# Minibinder substitutions against Acaryochloris ADP-ribose pyrophosphatase

The target was ADP-ribose pyrophosphatase from Acaryochloris.

Target sequence: MSKQTIQETQQIPQEQWSTFFDQFTKTNSERILSLEVADKEMGDEPLIKQSPLASITYEPENKGNDVMIAIGHDALAYSHTVTEPNAVWVAKDDAGEVVALEIIDHSGNQTILRFS

Starting binder sequence: QKTLPLTQYQKDAIHNIQLSSDYIVESAAKNGGSLTEEDLEIILEHVEFLERAAKVVKKSIKRQLKKLQ

Folding the sequences together gives this model.
């Protein structure tokens, strides 16, 4: 089945972001994804297509307050950083698989990861 | 003179553009410049990334230029 249907969307509380992203990375590394960026002026712009997840890490306020996303293999891992994240949303299919992540910063800029 | 700092988005984009460009240069020099179909497909993928990244960075830079006017 290649069609993805969202069954559940939930917001991850900030106190859980570090643990959530560490566990997500551990269980979802190598999954193929695309990354889009959006803001109030730019609209949705595709940036990274059909590339494997390397890692997602949250560093709390005492370490910079960043979500850091690495996509690709080894030496060719692209970097995308969301500074001052405000919200993390997770979309899951009917099997409980995460099919999308949305990270929104305090300025309303969106980073959207879609997994295939 | 007026200045604006690079945004984190711009820093990431510059880094990612450098990575794809370095890979293209390495691939173009492979086997004395004799490339397989697979090599060309991979190079095309990186070129297409550069197009998308350039589009977004261009928009970001244009917004900063308006702020300096």
């Amino acid at each position: 089945m290649s069609k993805q249907t969202i069954q559940e969307t939930q917001q991850i509380p900030q106190e859980q972001w570090s643990t959530f992203f560490d566990q997500f990375t551990k269980t979802n590394s190598e999954r193929i994804l695309s990354l889009e960026v959006a803001d109030k002026e730019m609209g949705d712009e595709p940036l990274i297509k059909q590339s494997p997840l390397a890692s997602i890490t949250y560093e709390p306020e005492n370490k910079g307050n960043d979500v850091m996303i690495a996509i690709g293999h080894d030496a060719l891992a692209y970097s995308h950083t969301v500074t001052e994240p405000n919200a993390v949303w997770v979309a899951k299919d009917d099997a409980g698989e995460v099919v999308a992540l949305e990270i929104i910063d305090h300025s309303g800029n969106q980073t959207i990861l879609r997994f295939s | 003179q007026k200045t604006l700092p690079l945004t984190q988005y711009q820093k990431d984009a510059i880094h990612n553009i450098q990575l794809s460009s370095d890979y293209i240069v390495e691939s173009a020099a492979k086997n004395g410049g004799s490339l397989t179909e697979e090599d060309l497909e991979i190079i095309l993928e990186h070129v297409e990334f550069l197009e998308r990244a350039a589009k977004v960075v261009k928009k970001s830079i244009k917004r900063q230029l308006k702020k300096l006017q």

All structures and effects described here were computed by a prediction model, and none was confirmed by experiment.

1. Variant H46F was predicted to be strongly affinity-enhancing relative to the starting binder. His46, on the binder's second helix, had formed a hydrogen bond with target Tyr78, whereas Phe46 packed against target Leu76, Ala77 and Tyr78. A nonpolar ring probably suited this hydrophobic patch better than the polar imidazole did. Contacts also shifted along the binder's first helix, where Tyr9 gained a hydrogen bond to target Asp39. The variant became the parent sequence, the design on which further substitutions were made and judged.

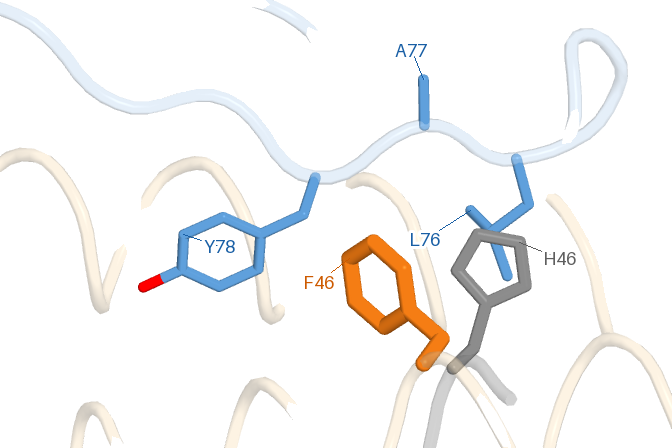
H46F near target Leu76, Ala77 and Tyr78, with the old binder laid onto the new pose, the old side chain in gray, the new one in orange and target residues in blue. Only one of the repeated predictions is pictured each time, with dashes for its possible hydrogen bonds; the description keeps to bonds found in a majority of the models.

2. E38K, when placed in the parent sequence, left predicted binding about where it was. Glu38 on the binder's second helix had only grazed target His73, and Lys38 made no consistent contact with the target. The position apparently lay too far toward the edge of the interface for a charge reversal to matter. The substitution was not kept.

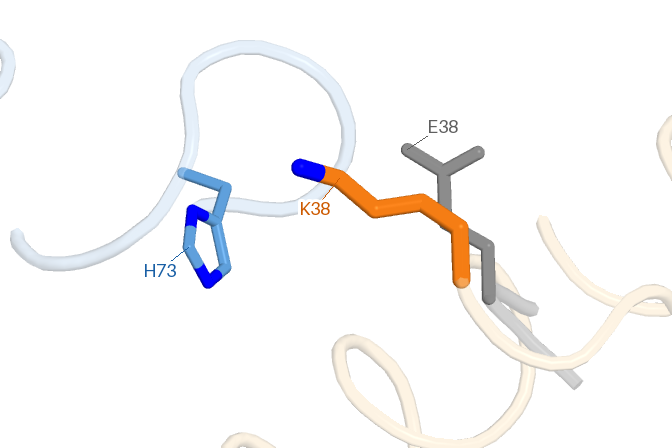
E38K shown with target His73.

3. Binding was modelled for F46I, which hurt it. Binder Phe46 had reached target Leu76, Ala77 and Tyr78, but Ile46 reached only Leu76. Binder Ile42 also lost its packing with target His73. Hydrophobicity alone therefore seemed insufficient at position 46, where a broad, flat ring could cover more of the patch than a shorter, branched side chain. Phe46 was retained.

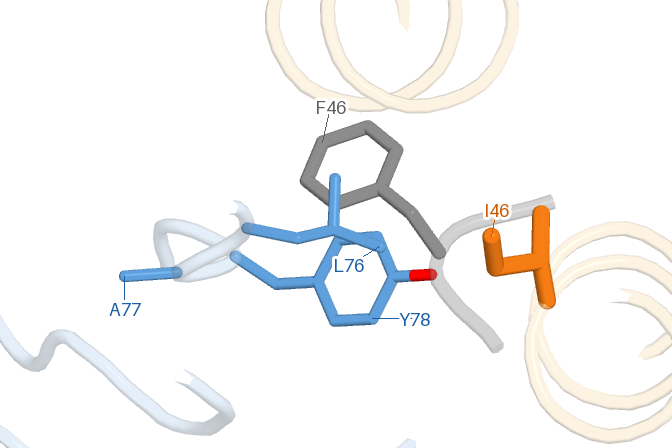
F46I beside target Leu76, Ala77 and Tyr78.

4. When S60P was made in the binder, predicted binding went down sharply. Ser60, on the second helix, had made only glancing contact with target Met42. Pro60 packed against that residue, but neighboring binder Lys59 lost its packing with target Met42 and Glu45. Proline lacks the backbone amide hydrogen that a helix needs, so local distortion probably outweighed the added contact. The parent sequence was unchanged.

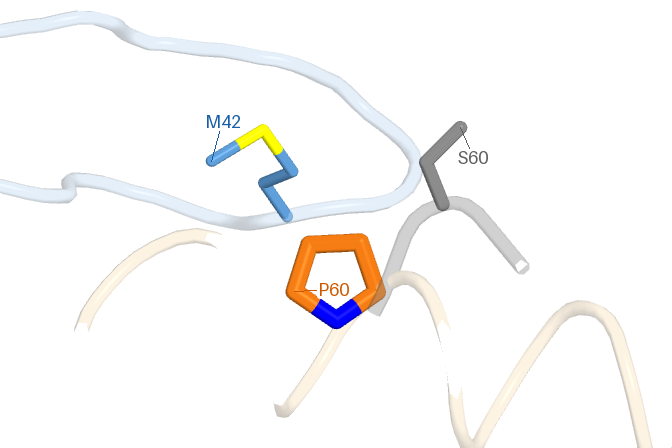
S60P shown with target Met42.

5. According to the model, F46H+F49M likely diminished binding by a large margin. In the parent sequence, Phe46 had covered target Leu76, Ala77 and Tyr78, while Phe49, a helical turn away, lay against target Ile48, Ser51, Gly72 and Tyr78. The variant could not be placed reliably on the target, so its contacts could not be read. Undoing round 1 plausibly contributed, but the effect of Met49 was not isolated. Neither substitution was kept.

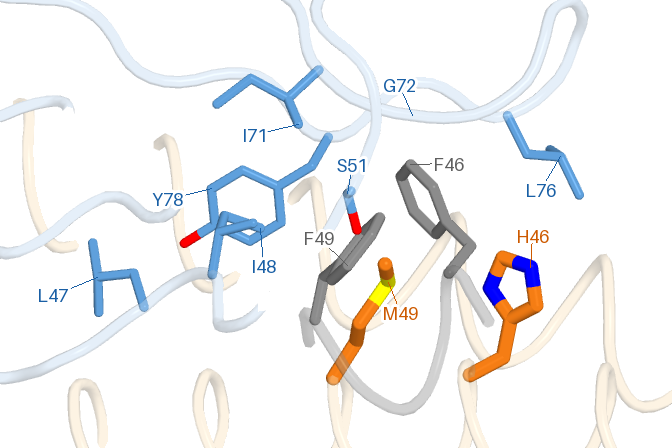
F46H+F49M among target residues including Ile48, Ser51, Leu76 and Tyr78.

6. Variant E45F was computed to be strongly affinity-lowering. Binder Glu45, on the second helix, had only brushed target Ser51, yet with Phe45 the model found no dependable arrangement of the complex. A bulky nonpolar ring may have been hard to accommodate at this polar spot, although the slight original contact did not explain so large a loss. The binder kept Glu45.

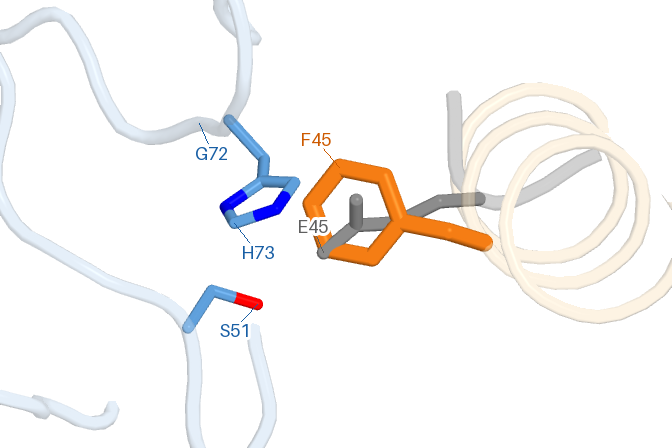
E45F near target Ser51, Gly72 and His73.

7. Q8Y, when introduced into the parent sequence, shifted predicted binding unfavorably. Gln8 on the binder's first helix had rested against target Thr81, whereas Tyr8 lay against target His80. Packing was also lost between binder Tyr9 and target Val37, and between binder Asp12 and target Thr81. The larger ring may have unsettled its neighbors at this end of the helix. The substitution was dropped.

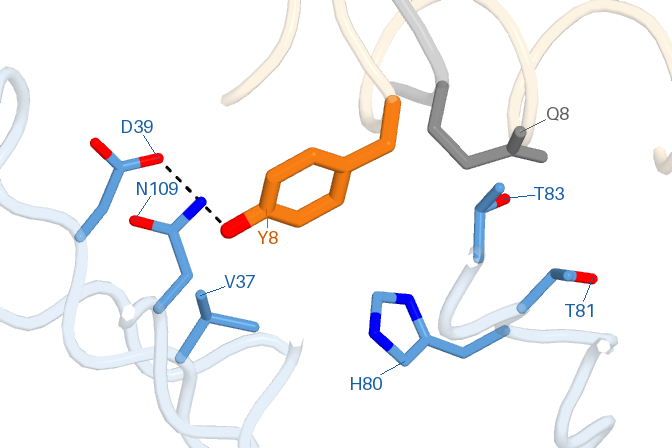
Q8Y with target residues including Val37, His80, Thr81 and Thr83.

8. Binding was evaluated for F46H+F49L, which hurt it greatly in the prediction. Both of the binder's phenylalanines had touched target Tyr78, and without them the binder's placement was again too uncertain to describe. Because this variant shared His46 with that of round 5, neither result showed whether position 49 itself needed an aromatic ring. The parent sequence stayed as it was.

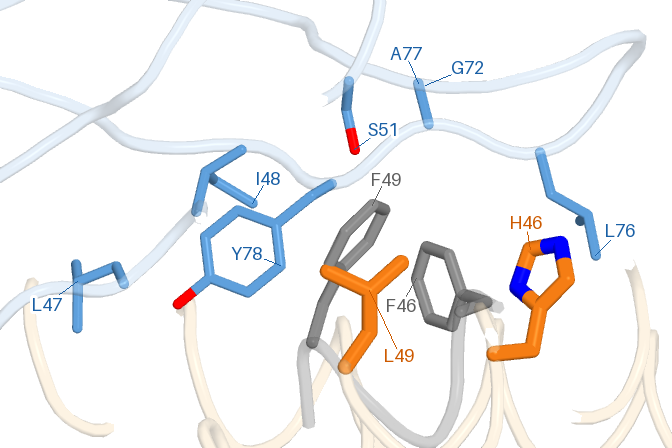
F46H+F49L among target residues including Ile48, Ser51, Leu76, Ala77 and Tyr78.

9. With Y23M+R63Y in the binder, expected binding went down steeply. Tyr23 on the first helix had packed against target loop residues Ala75 and Leu76, and Met23 kept only Leu76. Near the end of the second helix, Tyr63 still lay against target Glu41 but lacked the hydrogen bond that Arg63 had made to its backbone. Either loss could have mattered, and gains elsewhere, including a hydrogen bond from binder Glu45 to target Ser51, did not compensate. Both substitutions were discarded.

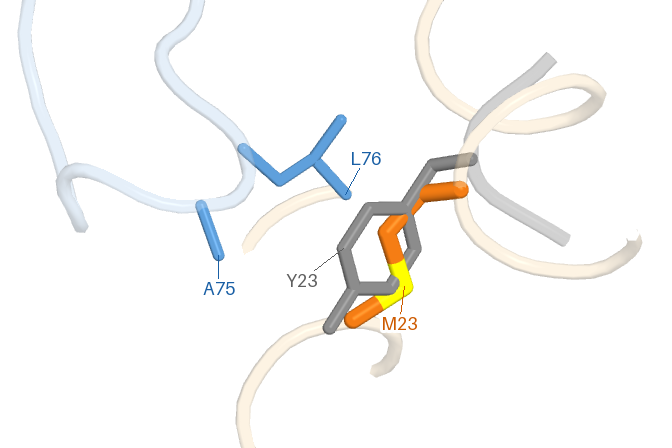
Y23M beside target Ala75 and Leu76.

10. From what the model indicated, F49N likely enhanced binding. Binder Asn49 preserved the packing that Phe49 had made with target Ile48 and Tyr78, gave up the contact with Gly72, and formed a hydrogen bond with target Ser51. Binder Glu45 also gained a hydrogen bond to that serine, and binder Leu50 came against target Tyr78. A small amide probably matched this partly polar site better than a ring, satisfying the serine hydroxyl and perhaps letting the helix settle closer. F49N joined H46F in the parent sequence.

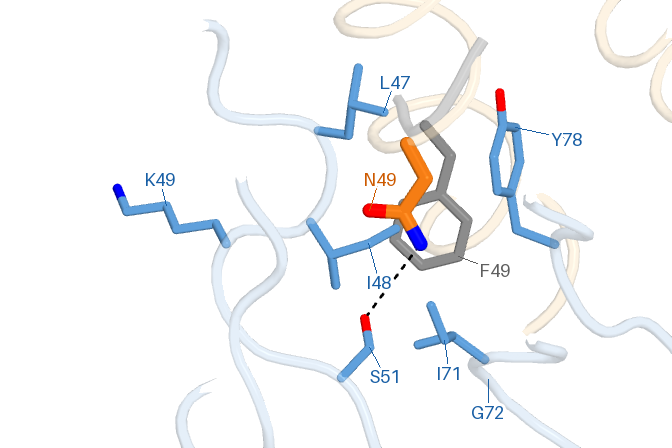
F49N among target residues including Ile48, Ser51, Gly72 and Tyr78.

11. Variant H15F was predicted to be markedly affinity-lowering. His15 on the binder's first helix had scarcely reached target Ser79. Phe15 packed against it, and binder Leu19 gained contacts with target Leu76, Ala77 and Tyr78. However, binder Asp12 lost a hydrogen bond and packing with target Thr81, and binder Tyr23 lost target Ala75. The added nonpolar contact apparently came at the expense of more valuable interactions. His15 was retained.

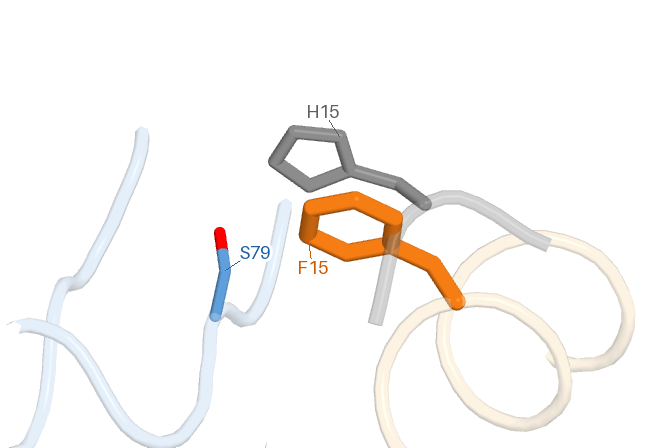
H15F shown with target Ser79.

12. S20L, when placed in the parent sequence, shifted modelled binding favorably. Both Ser20 and Leu20, on the binder's first helix, only skimmed target Leu76, and no contacts changed elsewhere, so the contacts did not explain the gain. Leucine favors helices more than serine does and may have steadied the binder's own fold. S20L was carried forward.

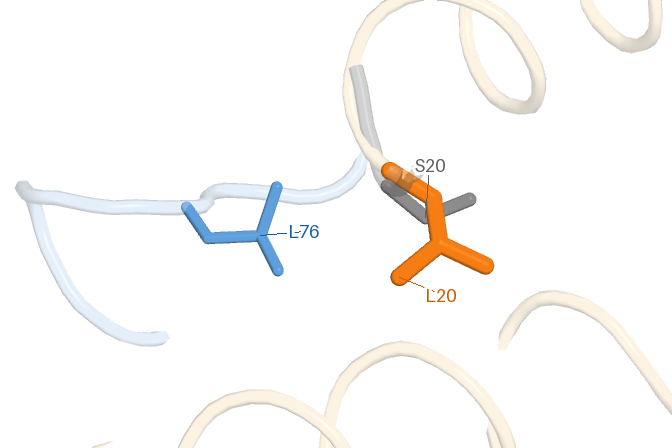
S20L shown with target Leu76.

13. Binding was computed for Q8S, which neither helped nor hurt appreciably. Binder Ser8 gave up the packing of Gln8 against target Thr81 and made only a marginal contact with target Thr83. Together with round 7, this suggested that the glutamine contact was dispensable and that the position tolerated a smaller side chain more readily than a bulky one. Gln8 stayed in the parent sequence.

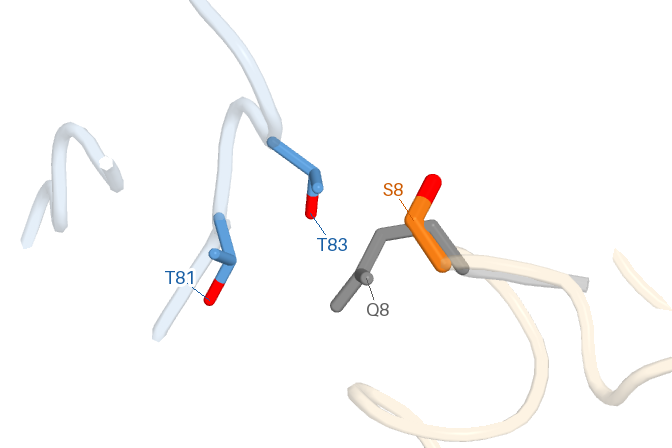
Q8S near target Thr81 and Thr83.

14. When Y9D was made in the binder, predicted binding roughly stayed put. Tyr9 on the first helix had hydrogen-bonded to target Asp39 and packed against target Met42, whereas Asp9 had no lasting contact. Binder Arg63 gained a salt bridge with target Asp39, which may have offset these losses and that of the hydrogen bond between binder Asn49 and target Ser51. Despite its contacts, the tyrosine appeared replaceable in this setting. The substitution was not adopted.

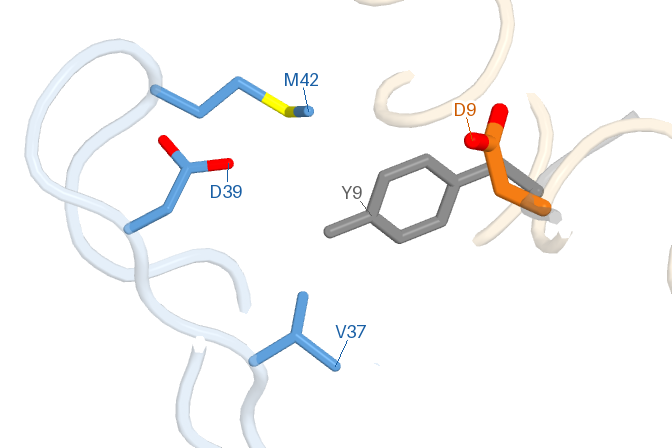
Y9D with target Val37, Asp39 and Met42.

15. By the model's account, N16L likely diminished binding severely. Asn16, midway along the binder's first helix, had formed hydrogen bonds with target Tyr78 and the backbone of target Ser79. Leu16 still packed against both residues but could make neither bond, and binder Leu50 lost its contact with target Tyr78. Since the two side chains are similar in size, the result pointed to the amide's hydrogen bonding as the important feature. Asn16 was kept.

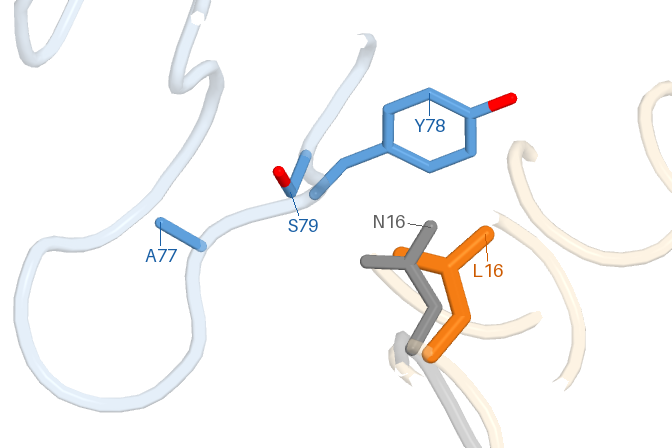
N16L beside target Ala77, Tyr78 and Ser79.

16. Variant V56I+R63L was predicted to be affinity-enhancing. On the binder's second helix, Ile56 kept the contacts of Val56 with target Glu45 and Leu47 and also reached target Met42. Leu63 packed against target Glu41 and Met42 as Arg63 had, without the hydrogen bond to the Glu41 backbone. Fuller nonpolar packing around the methionine was a plausible cause, but neither substitution was tested alone. Both entered the parent sequence.

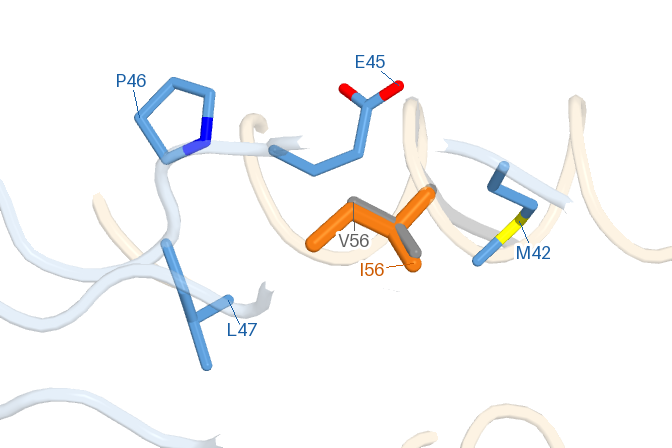
V56I near target Met42, Glu45, Pro46 and Leu47.

17. N16E+I42E, when placed in the parent sequence, caused a large unfavorable shift in predicted binding. Binder Glu16 retained a modelled hydrogen bond to the backbone of target Ser79 but lost the one to target Tyr78. On the second helix, Ile42 had packed against target His73 and Leu76, and Glu42 kept only His73. Partly burying a carboxylate near this hydrophobic patch was probably costly, although the share of each substitution could not be separated. Neither was kept.

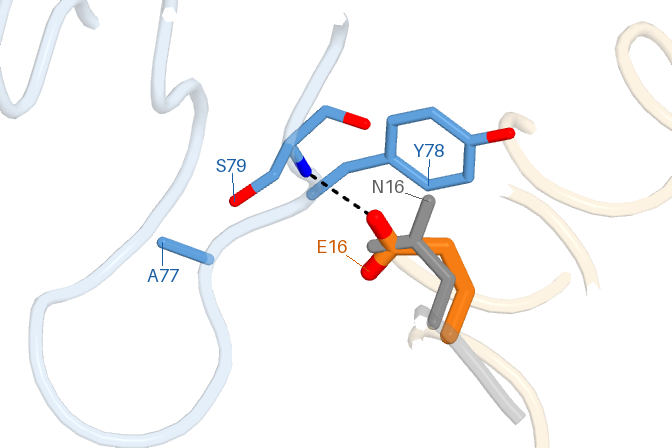
N16E beside target Ala77, Tyr78 and Ser79.

The best design overall was the parent sequence produced in round 16, which carried S20L+H46F+F49N+V56I+R63L. Its predicted binding was far better than that of the starting binder, and its interface was modelled with confidence.

Final binder sequence: QKTLPLTQYQKDAIHNIQLLSDYIVESAAKNGGSLTEEDLEIILEFVENLERAAKIVKKSIKLQLKKLQ

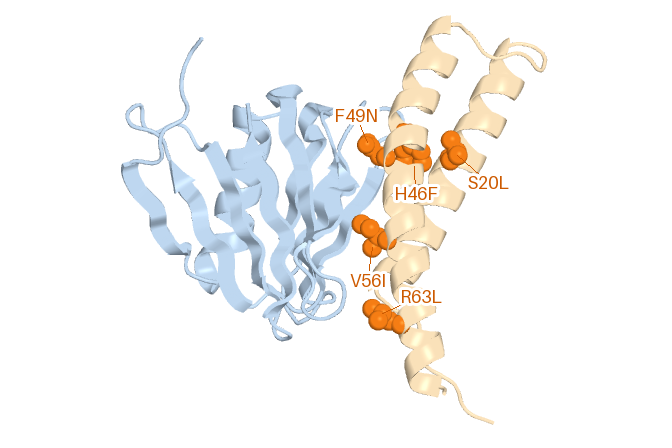
The whole final complex, with the target in pale blue, the binder in pale orange and the side chains that differ from the start as orange spheres.

The predictions favored a binder that surrounded target Tyr78 with both nonpolar packing and neutral hydrogen-bonding groups. Binder position 46 did best with phenylalanine, which spanned target Leu76, Ala77 and Tyr78 as neither histidine nor isoleucine did. Position 16 favored asparagine, bonding to target Tyr78 and the Ser79 backbone, and position 49 favored asparagine over phenylalanine beside target Ser51. Binder Asp12 at target Thr81, and binder Tyr23 and Ile42 at target Leu76, flanked this core, although none was substituted alone.

Around target Met42, the predictions favored the aliphatic pair of binder Ile56 and Leu63. They also favored leucine at binder position 20, possibly for helix stability. Binder positions 8, 9 and 38 were more permissive, accepting serine, aspartate and lysine respectively with little change. The changes to avoid, on these predictions, were proline within the second helix at position 60, bulky aromatic replacements at binder positions 8, 15 and 45, a nonpolar side chain at 16, and glutamates placed together at 16 and 42.